# Mutating a nanobody against a YlxR domain-containing protein

The nanobody in this example covers a mostly helix-and-loop surface of a bacterial YlxR domain-containing protein. The site combines arginines, hydrophobic side chains and a glutamate-rich C-terminal tail.

Target sequence: MNKQKGKRVRHIPQRTCVGCRQINDKRELVRVVRTPEGVQIDRTGKLAGRGAYLHALRSCWIKGLKGALANALKTQLSSQDQALLESFLAELPEESELEETS

Starting nanobody sequence: EVQLVESGGGLVQAGGSLRLSCAASGFTIEFKTMGWYRQAPGKQRVVVASILEGAPPRYANSVKGRFTISRDNAKNTVYLQMNSLKPEDTAVYYCARIRGRSKGGLVSWGQGTQVTVSS

Modelled complex:
Amino acid sequence: MNKQKGKRVRHIPQRTCVGCRQINDKRELVRVVRTPEGVQIDRTGKLAGRGAYLHALRSCWIKGLKGALANALKTQLSSQDQALLESFLAELPEESELEETS
Amino acid sequence: EVQLVESGGGLVQAGGSLRLSCAASGFTIEFKTMGWYRQAPGKQRVVVASILEGAPPRYANSVKGRFTISRDNAKNTVYLQMNSLKPEDTAVYYCARIRGRSKGGLVSWGQGTQVTVSS
Repeated sequence: MNKQKGKRVRHIPQRTCVGCRQINDKRELVRVVRTPEGVQIDRTGKLAGRGAYLHALRSCWIKGLKGALANALKTQLSSQDQALLESFLAELPEESELEETS
Repeated sequence: EVQLVESGGGLVQAGGSLRLSCAASGFTIEFKTMGWYRQAPGKQRVVVASILEGAPPRYANSVKGRFTISRDNAKNTVYLQMNSLKPEDTAVYYCARIRGRSKGGLVSWGQGTQVTVSS
């Protein structure tokens, strides 16, 4: 019976990264939202609309931009959407830059 | 003119806590990757934490669970909450604007703030 307490600690919704298809707590992922004005990075988690999730990893974002994001959002990415998403990709550090090194 | 000004360092006993602040001017930190680096005497500067709003923060393994990076866009300020400090955490800590692809990560950094952890 005591192990059931640990299972109930996971009350954070799970989401699938559309790049690598792994399932994680949604707090571990970046939410991208389709809005009437175009695609937005949901920086607060509160934007209304269809959302898709990606790891904050360059490899996942590259796959997202190749089509996975458009599929998940059920939309085509405009040139403005593409530019916004690429500017976010440019801010993602290389995985090696974030690991502790000597 | 871009400036990053670190504050909040000092001398603390092992097991203690400090909160570092980084006031940025000349650019807005919103939409930018910001981070904290540290450099111990005679050693290379290494990354300890980074933050990009919309993404989860990332940490070096040596500080994970003890340090928390955060930001306040209205104050244009980045913070590093350091708990359970160890003598190995002794270093000059630098706030930095970090880029991803092709730059080695650092665009600019401040003068640094000394953190000294005594046993």

Every structure and effect on binding described here comes from computation, not experiment. Each variant is built on, and compared with, the best design so far, called the template. Numbering is sequential along each chain rather than by an antibody scheme, and residues belong to the binder unless marked as the target's.

## K32->N and I98->Q

K32 in CDR1 and I98 in CDR3 both graze target E91. These mutations, applied to the starting design, yield a binder predicted to be looser. No reliable complex emerges, though losing a positive charge near glutamate may contribute.

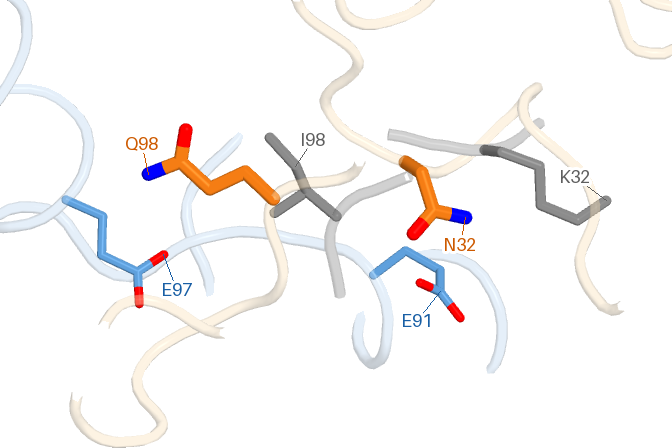
K32->N and I98->Q near target E91 and E97, with old side chains gray, new ones orange and target residues blue. The close-ups each come from a single predicted structure, whose polar contacts are dashed; the discussion ignores those that don't recur across predictions.

## E53->Q and R97->A

E53 in CDR2 lies against target R43 and hydrogen-bonds to it through the backbone, while R97 in CDR3 forms a salt bridge with target E91. The substitutions reduce predicted affinity. The new arrangement is uncertain, but each removes a charge complementary to its partner.

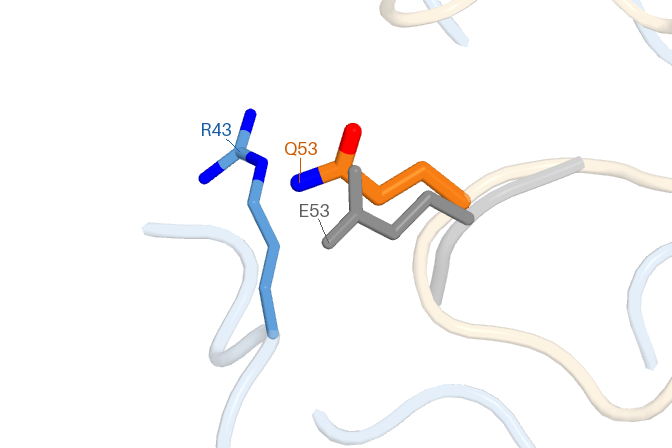
E53->Q beside target R43.

## E53->V and A55->N

E53 contacts target R43, and its CDR2 neighbor A55 brushes target V30, A56 and F88. Once both mutations are introduced, the modelled interaction weakens. The binder's placement is unresolved; polar asparagine may suit those nonpolar neighbors poorly.

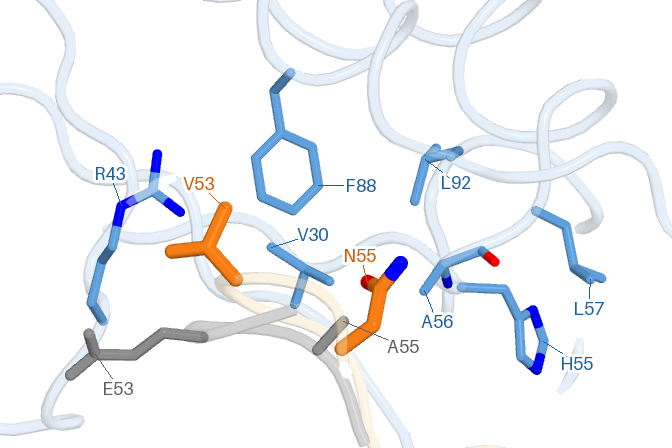
E53->V and A55->N overlaid on the template pose, near target V30, R43, A56 and F88.

## R97->I and G100->L

In CDR3, R97 pairs with target E91, and G100 shares a backbone hydrogen bond with target A90. Under these mutations, predicted binding is worse. Without a dependable structure, a lost salt bridge and a crowded loop are both plausible causes.

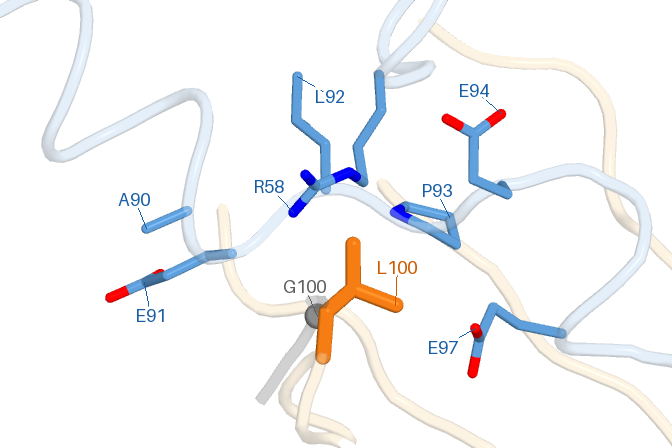
G100->L near target R58, A90 and E91.

## P56->H and R58->L

In the binder's CDR2, P56 rests on target E28 and R58 on target L98. Replacing both yields a binder expected to be looser. The new contacts are uncertain, so neither mutation can be singled out.

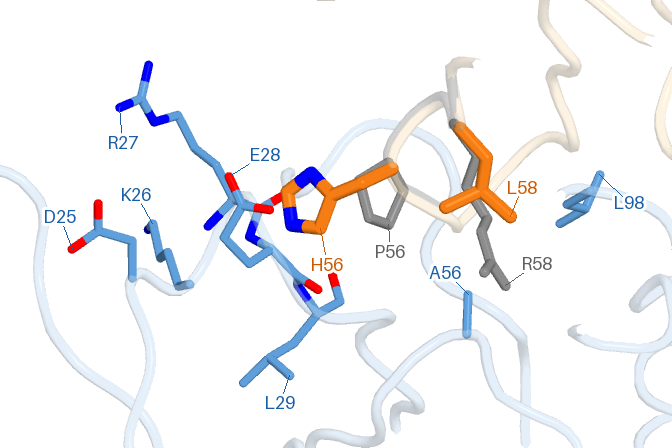
P56->H and R58->L overlaid on the template pose, near target E28 and L98.

## R101->G

R101 in CDR3 presses against target R58, bringing two positive charges together. The substitution greatly enhances predicted affinity, and this variant becomes the template. G101 makes a backbone-to-backbone hydrogen bond with target L92. Relief of charge repulsion is the likely main benefit: a side chain can touch the target and still cost more than it contributes.

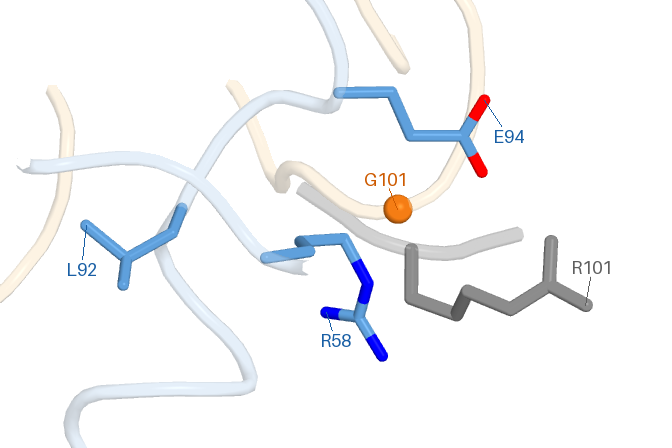
R101->G near target R58, L92 and E94.

## L52->D and Y59->W

In CDR2, L52 packs against target F88 and E91, while Y59 skims target L98. Once the pair is introduced, the computed interaction weakens sharply. No clear binding mode remains, perhaps because aspartate puts a negative charge against an aromatic ring and another acid.

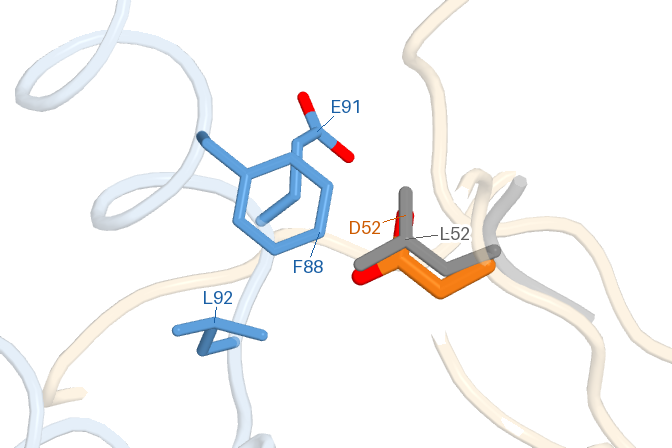
L52->D overlaid on the template pose, near target F88, E91 and L92.

## G54->Q and G101->K

G54 in CDR2 lightly contacts target L29, V30 and I41 through R43, and G101 bonds to the backbone of target L92. Under these mutations, predicted binding is far worse. The geometry is unresolved, but glutamine may not fit, and lysine may restore the repulsion with target R58.

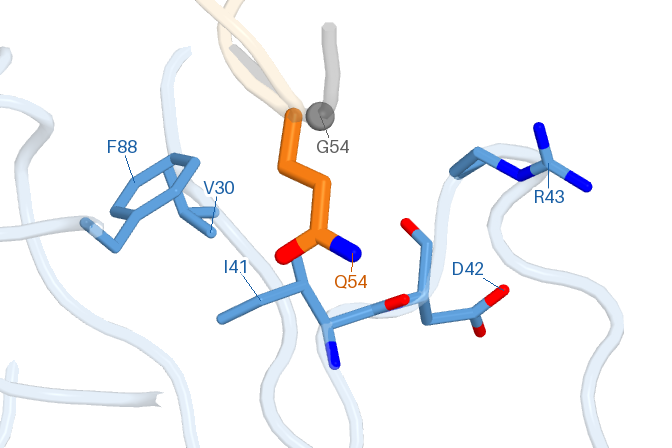
G54->Q overlaid on the template pose, near target V30, I41, D42 and R43.

## I29->F and P57->I

Neither I29 in CDR1 nor P57 in CDR2 keeps a consistent contact with the target. Together, the mutations yield a binder predicted to be tighter, and both join the template. The new residues also lack lasting target contacts, so the interface offers no direct explanation. An effect on loop shape is possible.

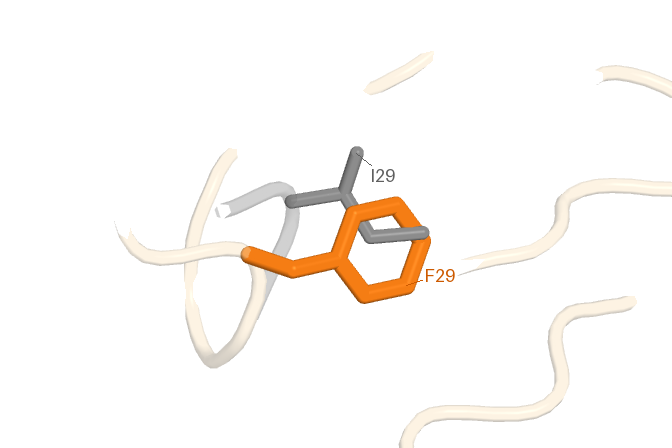
I29->F, with no target residue close enough to be drawn.

## G101->P

In the current template, G101 only grazes target L92, P93 and E94. The substitution is about neutral for predicted affinity, and glycine stays. Proline rests against target R58 and E94. Its acceptance suggests that the earlier gain owes more to removing arginine than to glycine's flexibility.

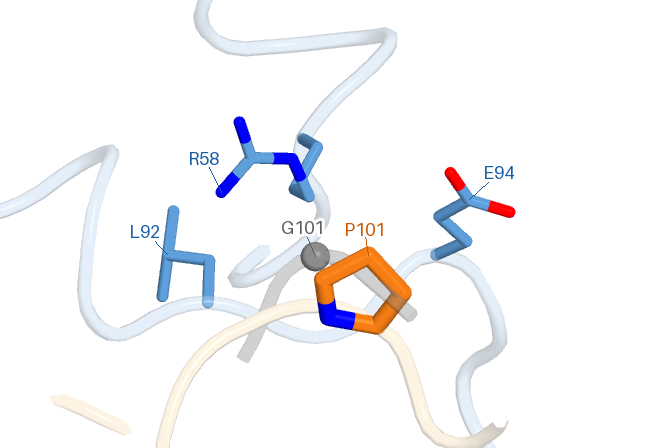
G101->P near target R58, L92 and E94.

## Y59->H and R97->Y

Y59 brushes target L98, and R97 holds its salt bridge with target E91. Once both are replaced, the modelled interaction weakens greatly. The complex is poorly defined; bulky, neutral tyrosine may be an unsuitable partner for the glutamate.

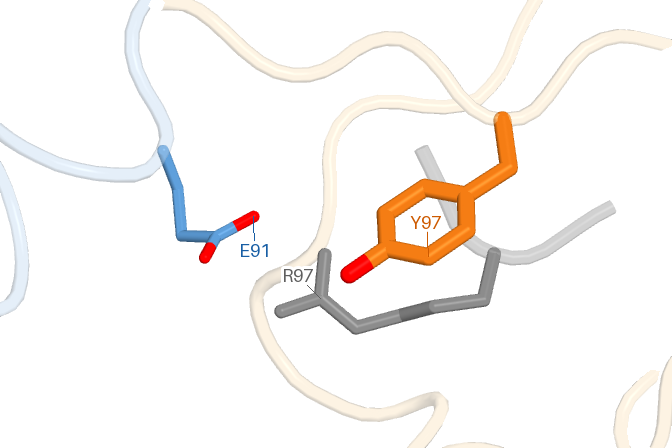
R97->Y beside target E91.

## A55->Y and R97->G

A55 lightly touches target V30 and A56, while R97 pairs with target E91. Under these mutations, computed binding is much worse. No trustworthy structure results, but tyrosine may overfill a small space, and glycine has no side chain to offer the glutamate.

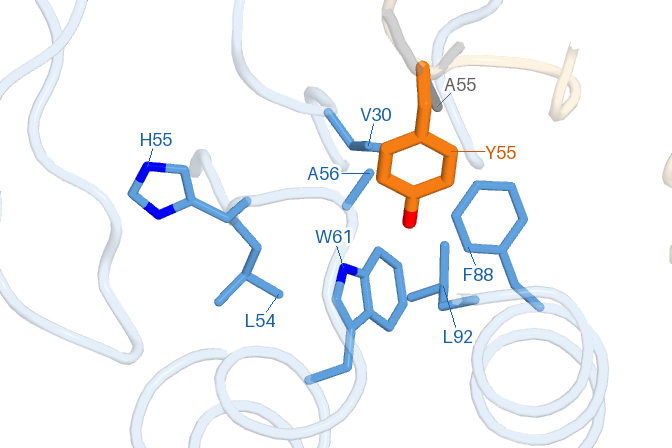
A55->Y overlaid on the template pose, near target V30, A56 and F88.

## E30->D and R97->H

E30 in CDR1 forms a salt bridge with target R43, as R97 does with target E91. Applied together, the mutations yield a binder predicted to be tighter, which becomes the template.

D30 keeps its salt bridge, and H97 both hydrogen-bonds to and packs against target E91. That glutamate also gains packing from K32 and a salt bridge from R99, while losing a hydrogen bond from T33. Histidine may preserve a polar contact while letting R99 take over the charge pairing, although the two mutations' contributions cannot be separated.

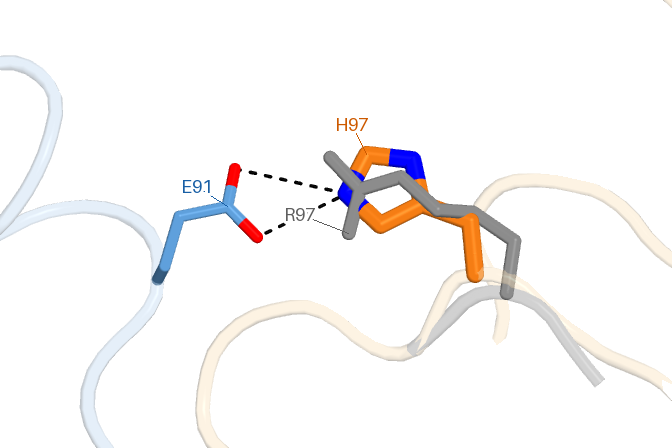
R97->H beside target E91.

## E53->D

E53 lies against target R43. Shortening it to aspartate is essentially neutral for predicted affinity, and the template is unchanged. D53 keeps the contact and D30 gains packing on the same arginine, while H97 loses its packing on target E91. Either acid appears to serve here.

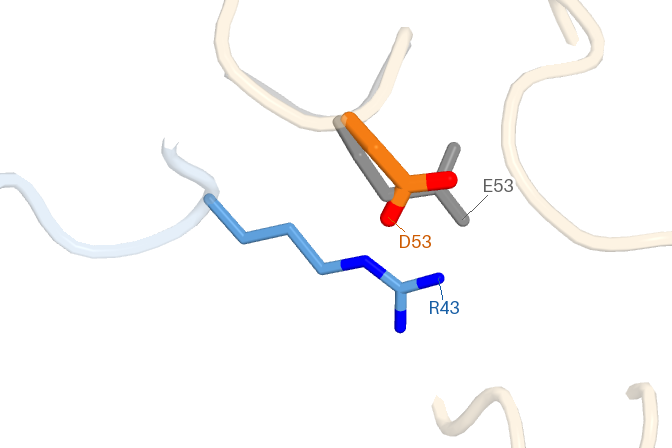
E53->D beside target R43.

## D30->T and L52->N

D30 pairs with target R43, and L52 sits on target F88 and E91. Once these mutations are introduced, the predicted interaction weakens severely. The new contacts cannot be assigned, but losing a salt bridge, hydrophobic packing or both is a likely cause.

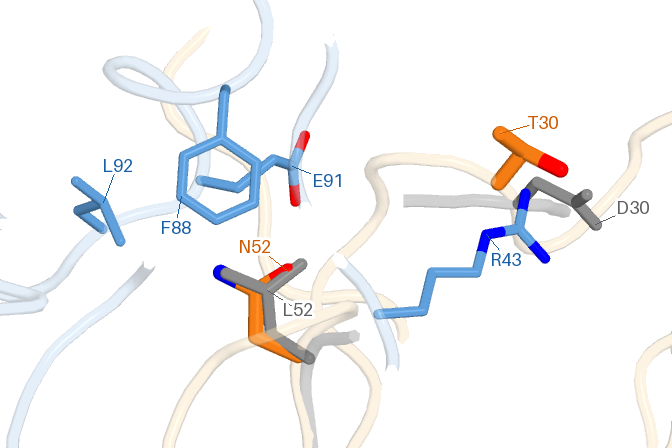
D30->T and L52->N overlaid on the template pose, near target R43, F88 and E91.

## E53->D and G101->N

E53 contacts target R43, while G101 just reaches target P93. Under this pair, computed binding is practically unaffected, and neither mutation is kept. The packing shifts seen with E53->D alone recur, and N101 grazes target E95. Position 101 again seems to accept a modest, uncharged residue.

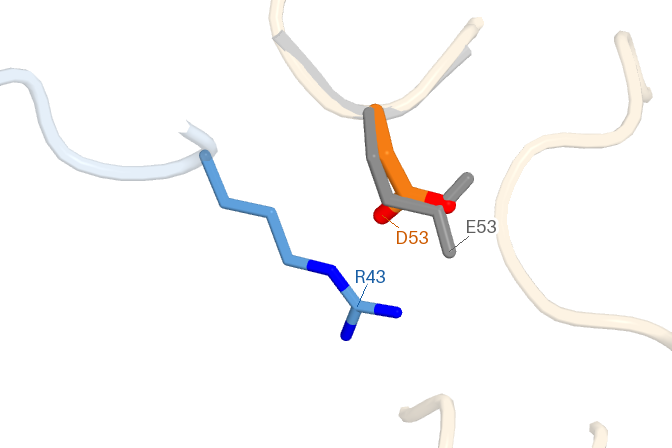
E53->D next to target R43.

## R99->D

R99 in CDR3 lies against target A90 and E91 and forms a salt bridge with the latter. This mutation alone yields a binder expected to be far looser. Its placement is uncertain, but reversing the charge probably turns attraction to target E91 into repulsion.

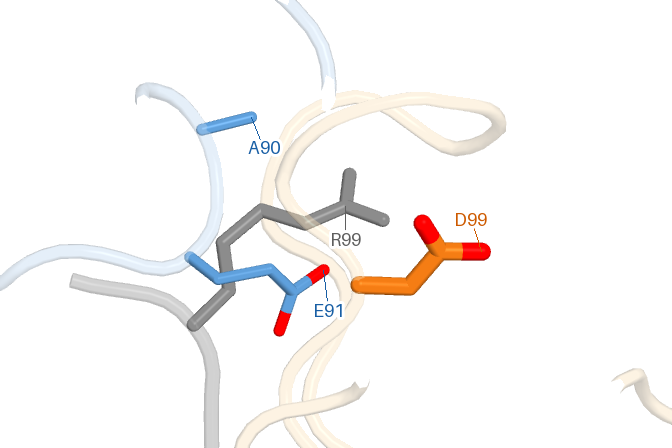
R99->D overlaid on the template pose, near target A90 and E91.

## K32->R and I98->M

K32 packs against target E91, which I98 only brushes. The substitutions reduce predicted affinity. Both new residues keep those contacts, and E53 gains a salt bridge with target R43, but R99 loses its packing on target A90. The changes may unsettle R99 enough to outweigh the added bridge.

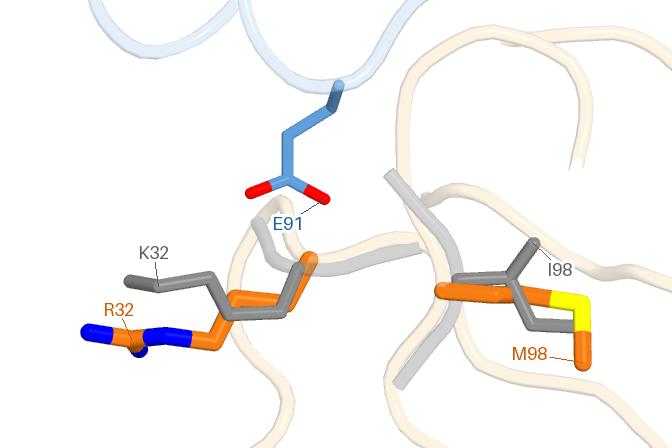
K32->R and I98->M beside target E91.

## F31->T and G54->D

F31 in CDR1 nestles against target I41, R43 and F88, and G54 skirts target L29, V30 and I41 through R43. Once both mutations are introduced, the modelled interaction weakens sharply. No reliable complex is obtained. Threonine probably cannot replace the aromatic packing, and aspartate may be crowded or repelled by target D42.

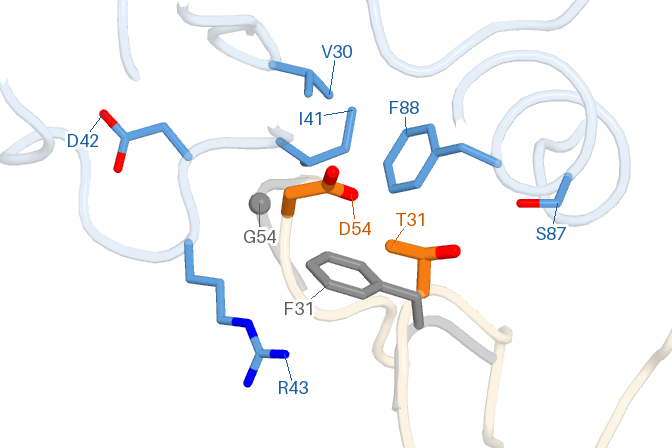
F31->T and G54->D overlaid on the template pose, near target I41, D42, R43 and F88.

## The resulting design and the target's preferences

The best design overall carries I29->F, E30->D, P57->I, R97->H and R101->G, and is predicted to bind far better than the start.

Final sequence: EVQLVESGGGLVQAGGSLRLSCAASGFTFDFKTMGWYRQAPGKQRVVVASILEGAPIRYANSVKGRFTISRDNAKNTVYLQMNSLKPEDTAVYYCAHIRGGSKGGLVSWGQGTQVTVSS

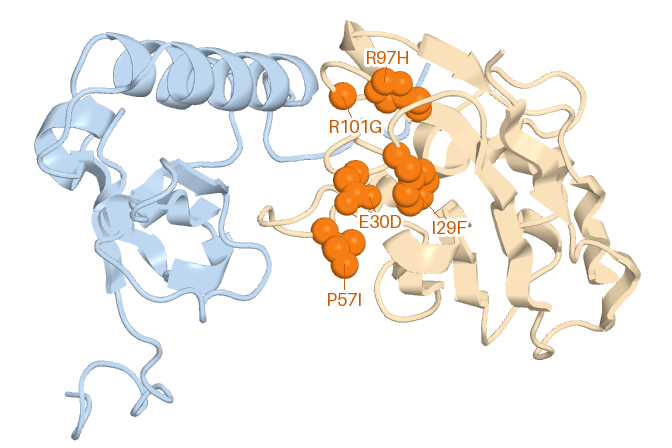
The final complex, with the target pale blue, the binder pale orange and side chains that differ from the start as orange spheres.

The predictions favor surrounding target E91 with positive charges and hydrogen-bonding groups, supplied here by K32, T33, H97 and R99. Beside this cluster, they favor hydrophobic F31 and L52 against target F88, and acids at positions 30 and 53 facing target R43. F29 and I57 are favored as a pair, for reasons the contacts leave open.

In the final model, the target's tail runs across both loops and framework. V47 and the binder's R58 cover target L98, A60 and S62 meet target E100, and K64 and K103 form salt bridges with target E97 and E99, respectively.

The clearest things to avoid, each isolated by a single mutation, are an acid at position 99 and an arginine at position 101, where uncharged glycine, proline and asparagine fare similarly. More tentatively, because the evidence comes from paired mutations, the predictions favor keeping positions 54 and 55 small and keeping polar side chains out of positions 31 and 52.